Target, an SH3 domain-containing protein: MSTMYEDVDIENPDGVSGDGNDICDGLIGVVVNCLSLNIREKASVDSDVIAEAKALDELKIDMVNSNDDWYAVCTVAGIEGFCMKKFIAVRK

Starting minibinder, 73 residues: SLHVAYLMDDDAREFFMRIIISLRNMKNGKEEDVYQHRDEFRRVAIIKLRAFLRSRGYSERIVNMAIRAVRQQ

Folding the sequences together gives this model.
Amino acid sequence: MSTMYEDVDIENPDGVSGDGNDICDGLIGVVVNCLSLNIREKASVDSDVIAEAKALDELKIDMVNSNDDWYAVCTVAGIEGFCMKKFIAVRK
Amino acid sequence: SLHVAYLMDDDAREFFMRIIISLRNMKNGKEEDVYQHRDEFRRVAIIKLRAFLRSRGYSERIVNMAIRAVRQQ
Repeated sequence: MSTMYEDVDIENPDGVSGDGNDICDGLIGVVVNCLSLNIREKASVDSDVIAEAKALDELKIDMVNSNDDWYAVCTVAGIEGFCMKKFIAVRK
Repeated sequence: SLHVAYLMDDDAREFFMRIIISLRNMKNGKEEDVYQHRDEFRRVAIIKLRAFLRSRGYSERIVNMAIRAVRQQ
């Protein structure tokens, strides 16, 4: 246990950590064309399903970590994962 | 029947049209990573669309026109 208050690191706003790349760029995707959609740990059908989005749910999209077939997304509950692009309509 | 979309602002129209397009394109059954059931999707979509339009202050006439259009898909 660090007795450095843990809080001190929180107060140190480097602003940029390894995950400082912006999932919060303001892009929202809507789950379309299905009743439910798996959210996976990695951008692969071989990786574990870690969450499920329901029809017309909104997900935050991290375009930086997305690839050709998968959006990197964050659920309202704060779960980060990947889902297939073809079941997401990006909100304009 | 989709003429009600012209009575909506851009955000409401987009949400409404996403529902319509989903119903037109949806296949029933399981595919990799998704479950599709057109009738259940329609029922869920009606609930969400009604709540959305009411929260945006649309009249009941417009709400009911939109719901009718979704039911007919």

The site spans several target strands and their neighbouring loops. The binder's stretch from Asp33 to Gln36 runs along it, making backbone hydrogen bonds with target Leu35, Ser36 and Asn38 and touching target Cys34, Arg40 and Phe87. The binder's second and third helices meet around target Leu56. Nothing here is measured: all structures and outcomes are computed predictions. Each candidate is built on the template, the best design so far.

Phe41Trp has a large predicted cost for complex formation. In the template, Phe41 sits on the third helix and rests against target Ala55 and Leu56. With tryptophan, the model cannot place the binder reliably. The larger ring may not fit, though there are no trustworthy contacts to confirm this. The template stays.

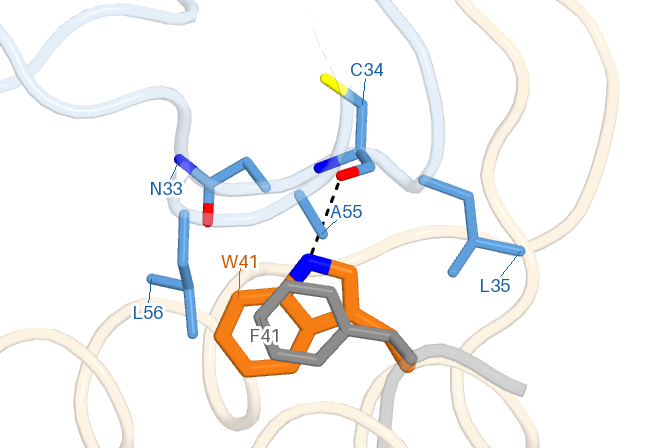
Phe41Trp near target Ala55 and Leu56, with the old side chain in gray, the new one in orange and target residues in blue. Dashes in these pictures mark polar contacts in a single prediction; only those that persist from model to model count as bonds in the text.

If we introduce Val34Asn and Phe41Leu together, we expect far looser binding. Binder Val34, on the pairing strand, lies against target Cys34, Leu37 and Phe87. Asparagine brings a polar amide to that nonpolar patch, while leucine removes the aromatic ring beside target Leu56. No dependable complex emerges, and either edit could be responsible. Neither is kept.

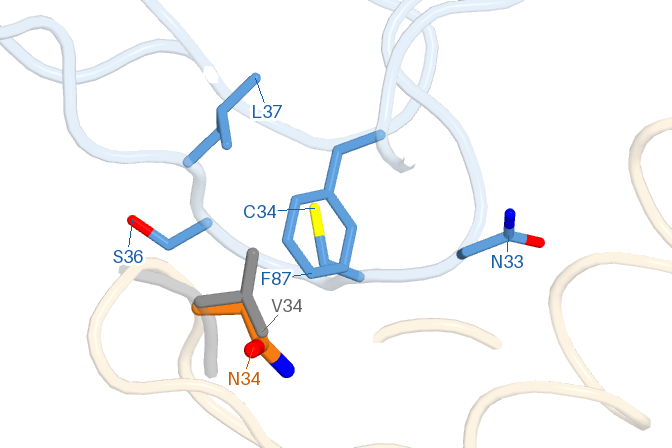
Val34Asn near target Cys34, Leu37 and Phe87.

The model says Tyr35Val strengthens the interface. Both residues make the same backbone hydrogen bonds with target Leu35 and Ser36, and both touch that leucine. Nearby, binder Glu31 gains a salt bridge to target Lys86 and contact with target Phe87. Valine's β-branched side chain favors an extended backbone, so it may steady the pairing strand. This candidate becomes the template.

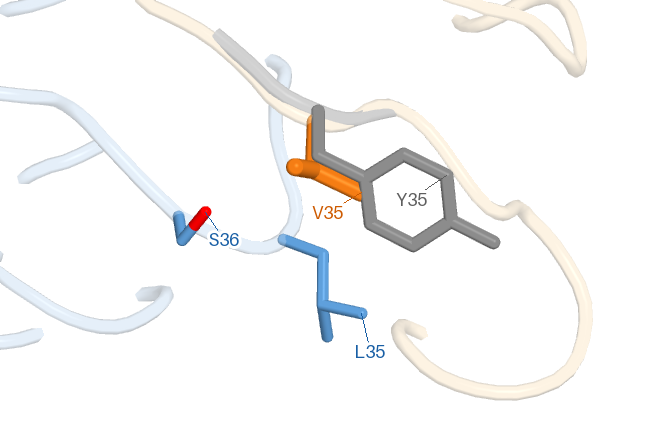
Tyr35Val beside target Leu35 and Ser36.

The Glu32Ser variant shows no real predicted gain or loss. The binder's loop glutamate leans on target Val45 and Met84, which the shorter serine only grazes. That packing seems to contribute little, and the template keeps Glu32.

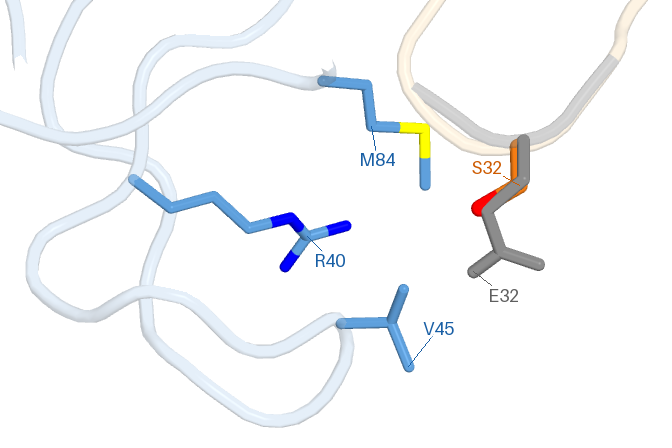
Glu32Ser near target Arg40, Val45 and Met84.

With Lys48Val, the binder is predicted to hold the target less firmly. From the third helix, lysine forms a salt bridge with target Asp57, donates a hydrogen bond to the backbone of target Ala55 and lies along target Leu56. Valine retains only the leucine contact. Binder Glu31 also loses its contacts, and binder Val35 its packing. A short, uncharged side chain cannot replace lysine's polar interactions, which probably explains the decline. Lys48 stays.

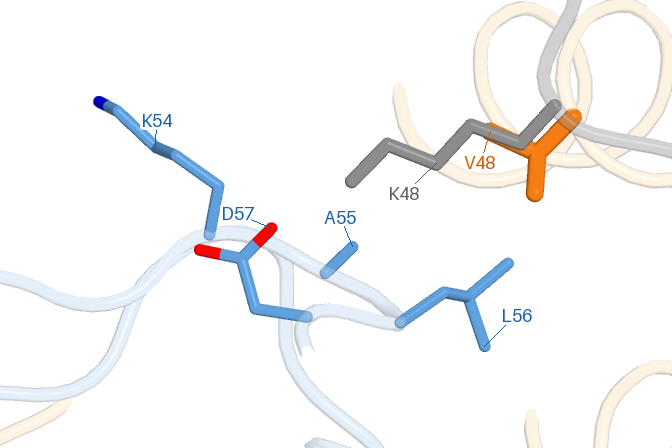
Lys48Val near target Ala55, Leu56 and Asp57.

For Gln36Tyr, the computed consequence is a gain in complex formation. This strand position gives up a hydrogen bond to the backbone of target Asn33, but its packing spreads from target Cys34 to include Asn33 and Phe87. Binder Asp33 adds a hydrogen bond to target Asn38, and binder His37 and Phe41 reach target Leu35 and Cys34, respectively. The broad ring and these adjustments appear to outweigh the losses, which include the contacts of binder Glu31 and a hydrogen bond from binder Arg18 to target Val90. Tyr36 joins Val35 in the template.

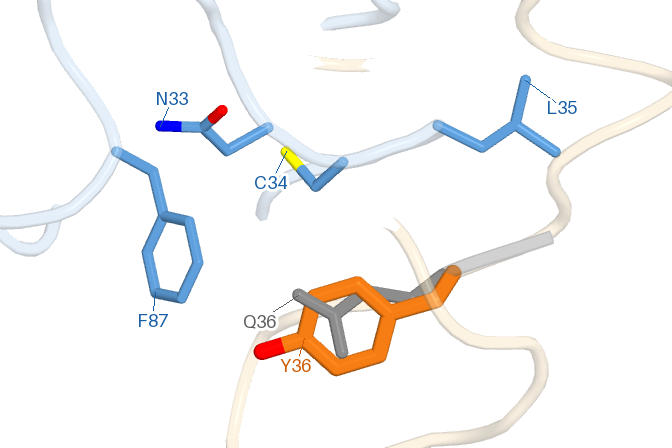
Gln36Tyr near target Asn33, Cys34 and Phe87.

If we introduce Ala45Thr, predicted binding loosens. Alanine on the third helix just brushes target Leu56. Threonine makes fuller contact, but binder Phe41 trades target Leu56 for target Leu35, and binder Tyr36 leaves target Asn33. The added bulk may push its neighbours out of better positions. The edit is set aside.

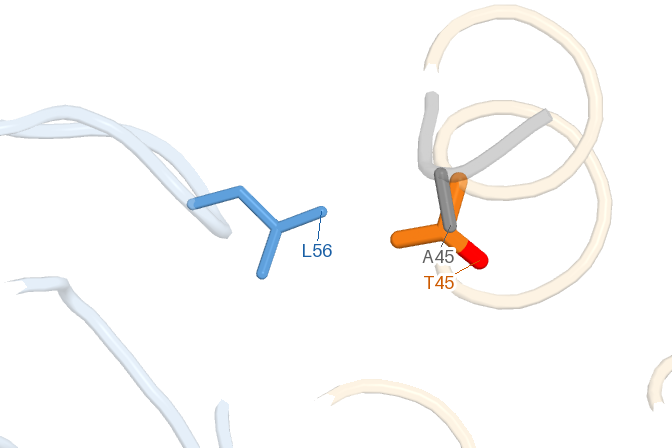
Ala45Thr beside target Leu56.

The model says Asp33Trp greatly weakens the interface. This loop aspartate forms a salt bridge with target Arg40, hydrogen-bonds with target Asn38, including backbone to backbone, and touches target Met84. Tryptophan finds no lasting contact. Binder Glu32 also lets go of target Arg40 and Val45, and binder Val34 of target Leu37. A new hydrogen bond from binder Asn25 to target Asn33 does not compensate. The small acidic residue probably anchors the whole loop, and it stays.

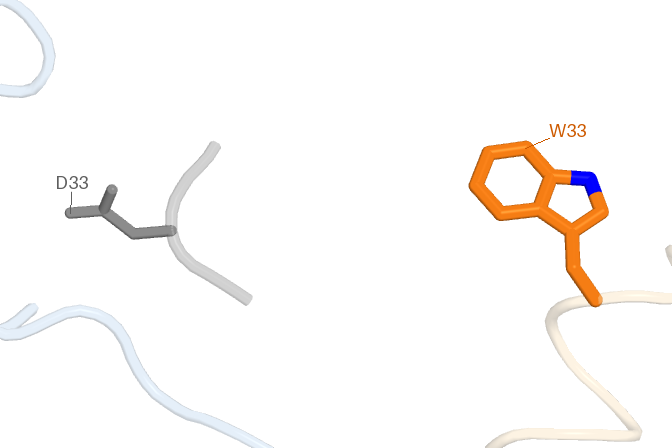
Asp33Trp, with the old binder laid onto the new pose and no target residue close enough to draw.

The Val34Glu variant is one to drop, with far worse predicted binding. Glutamate still touches target Cys34 and Phe87 but misses Leu37. Again binder Glu32 loses target Arg40 and Val45, while binder Asn25 bonds to target Asn33. The likely cost is stripping water from a carboxylate to set it against a nonpolar surface.

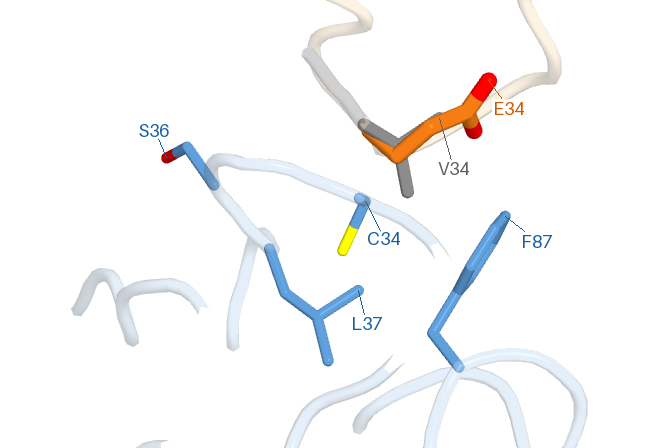
Val34Glu near target Cys34, Leu37 and Phe87.

With Glu14Lys and Met26Gln, the modelled binder holds the target far less firmly. Binder Glu14, on the second helix, only skims target Val90, and lysine has no settled partner. In the following loop, glutamine preserves methionine's packing against target Asn33 and Cys34 and adds a hydrogen bond to the backbone of target Leu35. These contacts do not explain the loss. The charge reversal, the more polar loop residue or both could matter, and neither edit is carried forward.

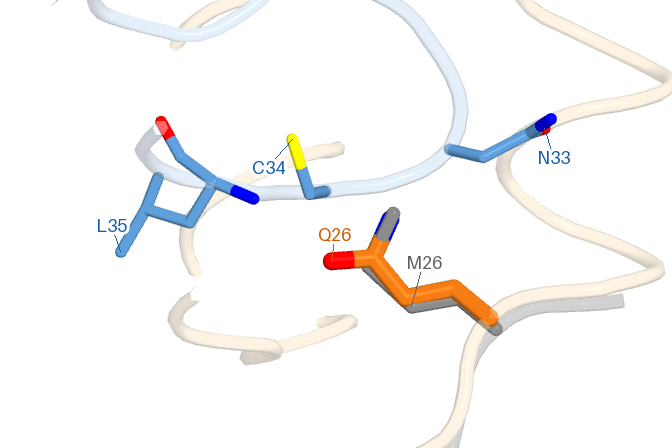
Met26Gln near target Asn33, Cys34 and Leu35.

Ala45Ile brings a predicted loss in complex formation. Like threonine, isoleucine presses on target Leu56 while contacts disappear elsewhere. Binder Arg18 leaves target Ala89, and target Asn33 loses its backbone hydrogen bond with binder Ser22 and its packing with binder Tyr36. Both a polar and a nonpolar replacement fare worse, which suggests tight space or a helix that tolerates β-branching poorly. The template keeps alanine.

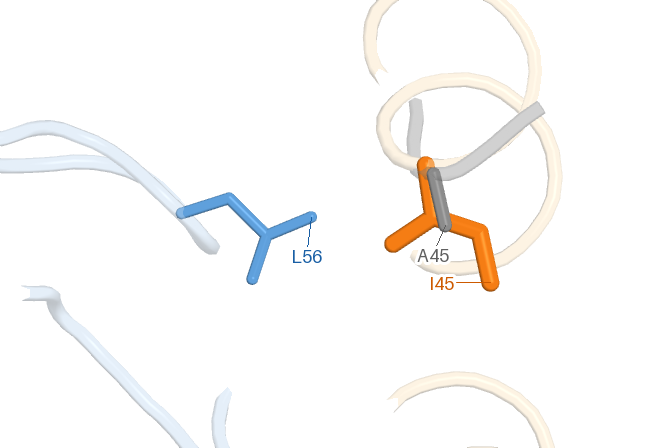
Ala45Ile beside target Leu56.

If we introduce Arg18Ser and Glu40His, we expect roughly steady binding. On the second helix, arginine lies against target Val32 and Ala89, whereas serine scarcely reaches the valine. On the third, histidine touches target Leu35 just as glutamate does. Both positions seem tolerant, although opposing effects could be cancelling. The template is unchanged.

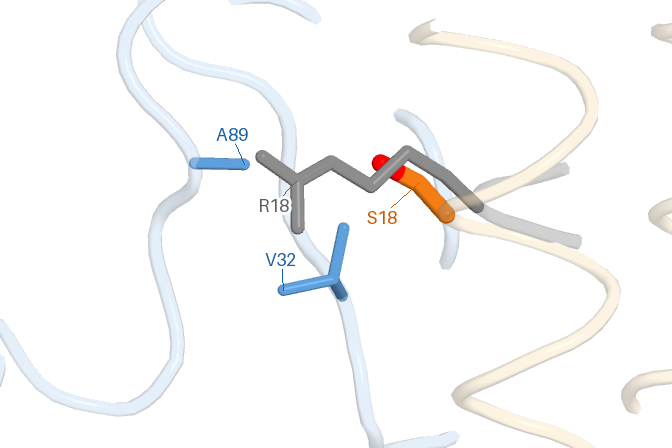
Arg18Ser near target Val32 and Ala89.

The model says Val34Phe severely weakens the interface. Valine's fit against target Cys34, Leu37 and Phe87 gives way to a complex too uncertain to interpret. Phenylalanine is also hydrophobic, so this patch apparently selects for size and shape as well. The binder keeps Val34.

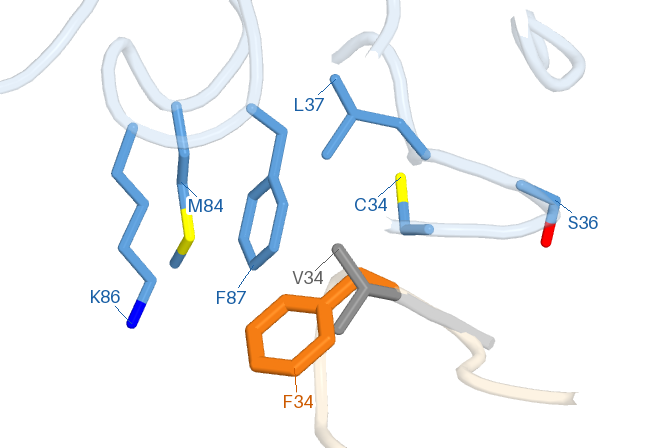
Val34Phe near target Cys34, Leu37, Met84 and Phe87.

The variant with Ile21Glu and Val44Ile is a keeper, predicted to bind better. On the third helix, valine only grazes target Leu35 and Ala55, while the longer isoleucine settles against Ala55. On the second helix, Ile21 has no persistent target contact, and glutamate just approaches target Asn33. Binder Phe41 loses contact with target Cys34. Isoleucine may fill a small gap and glutamate may suit an exposed position, but their contributions cannot be separated. Both enter the template.

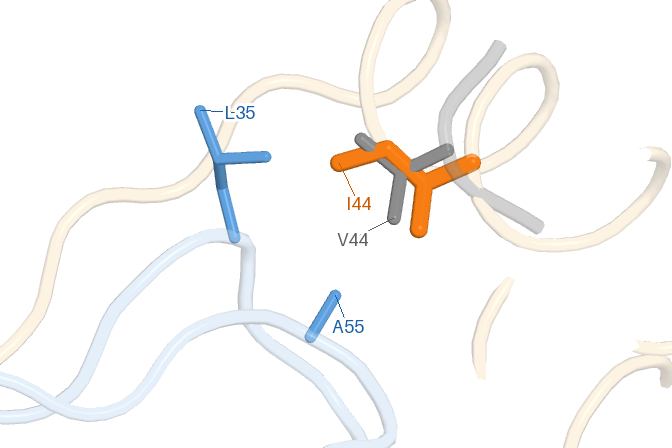
Val44Ile near target Leu35 and Ala55.

With Arg18Ile and Val34Ile, the binder's predicted hold is much less firm. Binder position 18 exchanges its packing against target Ala89 for glancing contacts. Binder Ile34 keeps target Cys34 and Phe87 and adds Leu37, which valine no longer packs against in this template. Binder Asp11 and Glu14 engage target Arg91, while binder Tyr36 leaves target Asn33. The contacts alone do not account for so large a decline. Crowding at binder position 34 would fit the earlier results, but Arg18Ile may contribute too. Both edits are dropped.

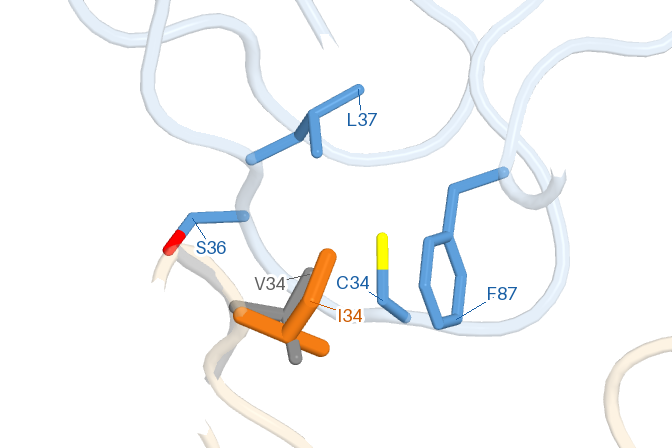
Val34Ile near target Cys34, Leu37 and Phe87.

For Met26Lys, the computed consequence is a loss in complex formation. Methionine covers target Asn33 and Cys34, whereas lysine touches only Asn33. Binder Tyr36 also comes off target Phe87, and new packing by binder Glu32 and Phe41 does not make up the difference. This loop position may prefer a nonpolar side chain, a reading consistent with the candidate containing Met26Gln. Methionine stays.

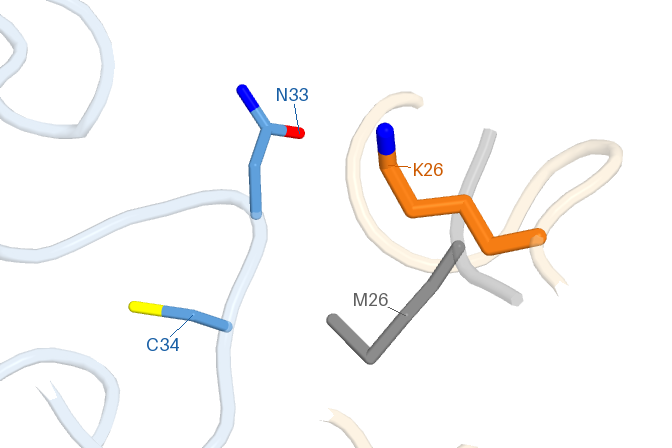
Met26Lys near target Asn33 and Cys34.

The best design of the series carries Ile21Glu, Tyr35Val, Gln36Tyr and Val44Ile. It ranks far above the start, and its interface is predicted with confidence.

Final sequence: SLHVAYLMDDDAREFFMRIIESLRNMKNGKEEDVVYHRDEFRRIAIIKLRAFLRSRGYSERIVNMAIRAVRQQ

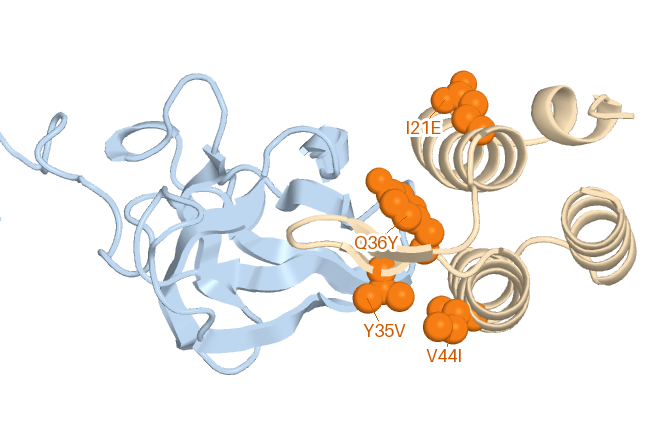
The whole final complex, with the target in pale blue, the binder in pale orange and side chains that differ from the start as orange spheres.

The predictions favor a binder that pairs its backbone with target Leu35, Ser36 and Asn38 and surrounds that pairing with closely fitting side chains. Along this stretch of the binder, they favor aspartate at 33 for target Arg40 and Asn38, compact valine at 34 and aromatic tyrosine at 36 for target Cys34 and Phe87, and strand-forming valine at 35. Nonpolar Met26 in the binder's loop covers target Asn33 and Cys34. On the helices, binder Phe15, Ile19 and Phe41 gather around target Leu56, with a small alanine at 45 and a lysine at 48 reaching target Asp57. Binder Ile44 and Glu21 are favored as a pair, while positions 32 and, less certainly, 18 and 40 allow some variation.

The predictions argue against polar or bulky residues at binder position 34, tryptophan at 33 or 41, larger β-branched residues at 45, lysine at 26 and a short nonpolar residue at 48. Extra contact at one position is no guarantee of a better design, especially when it unsettles contacts elsewhere.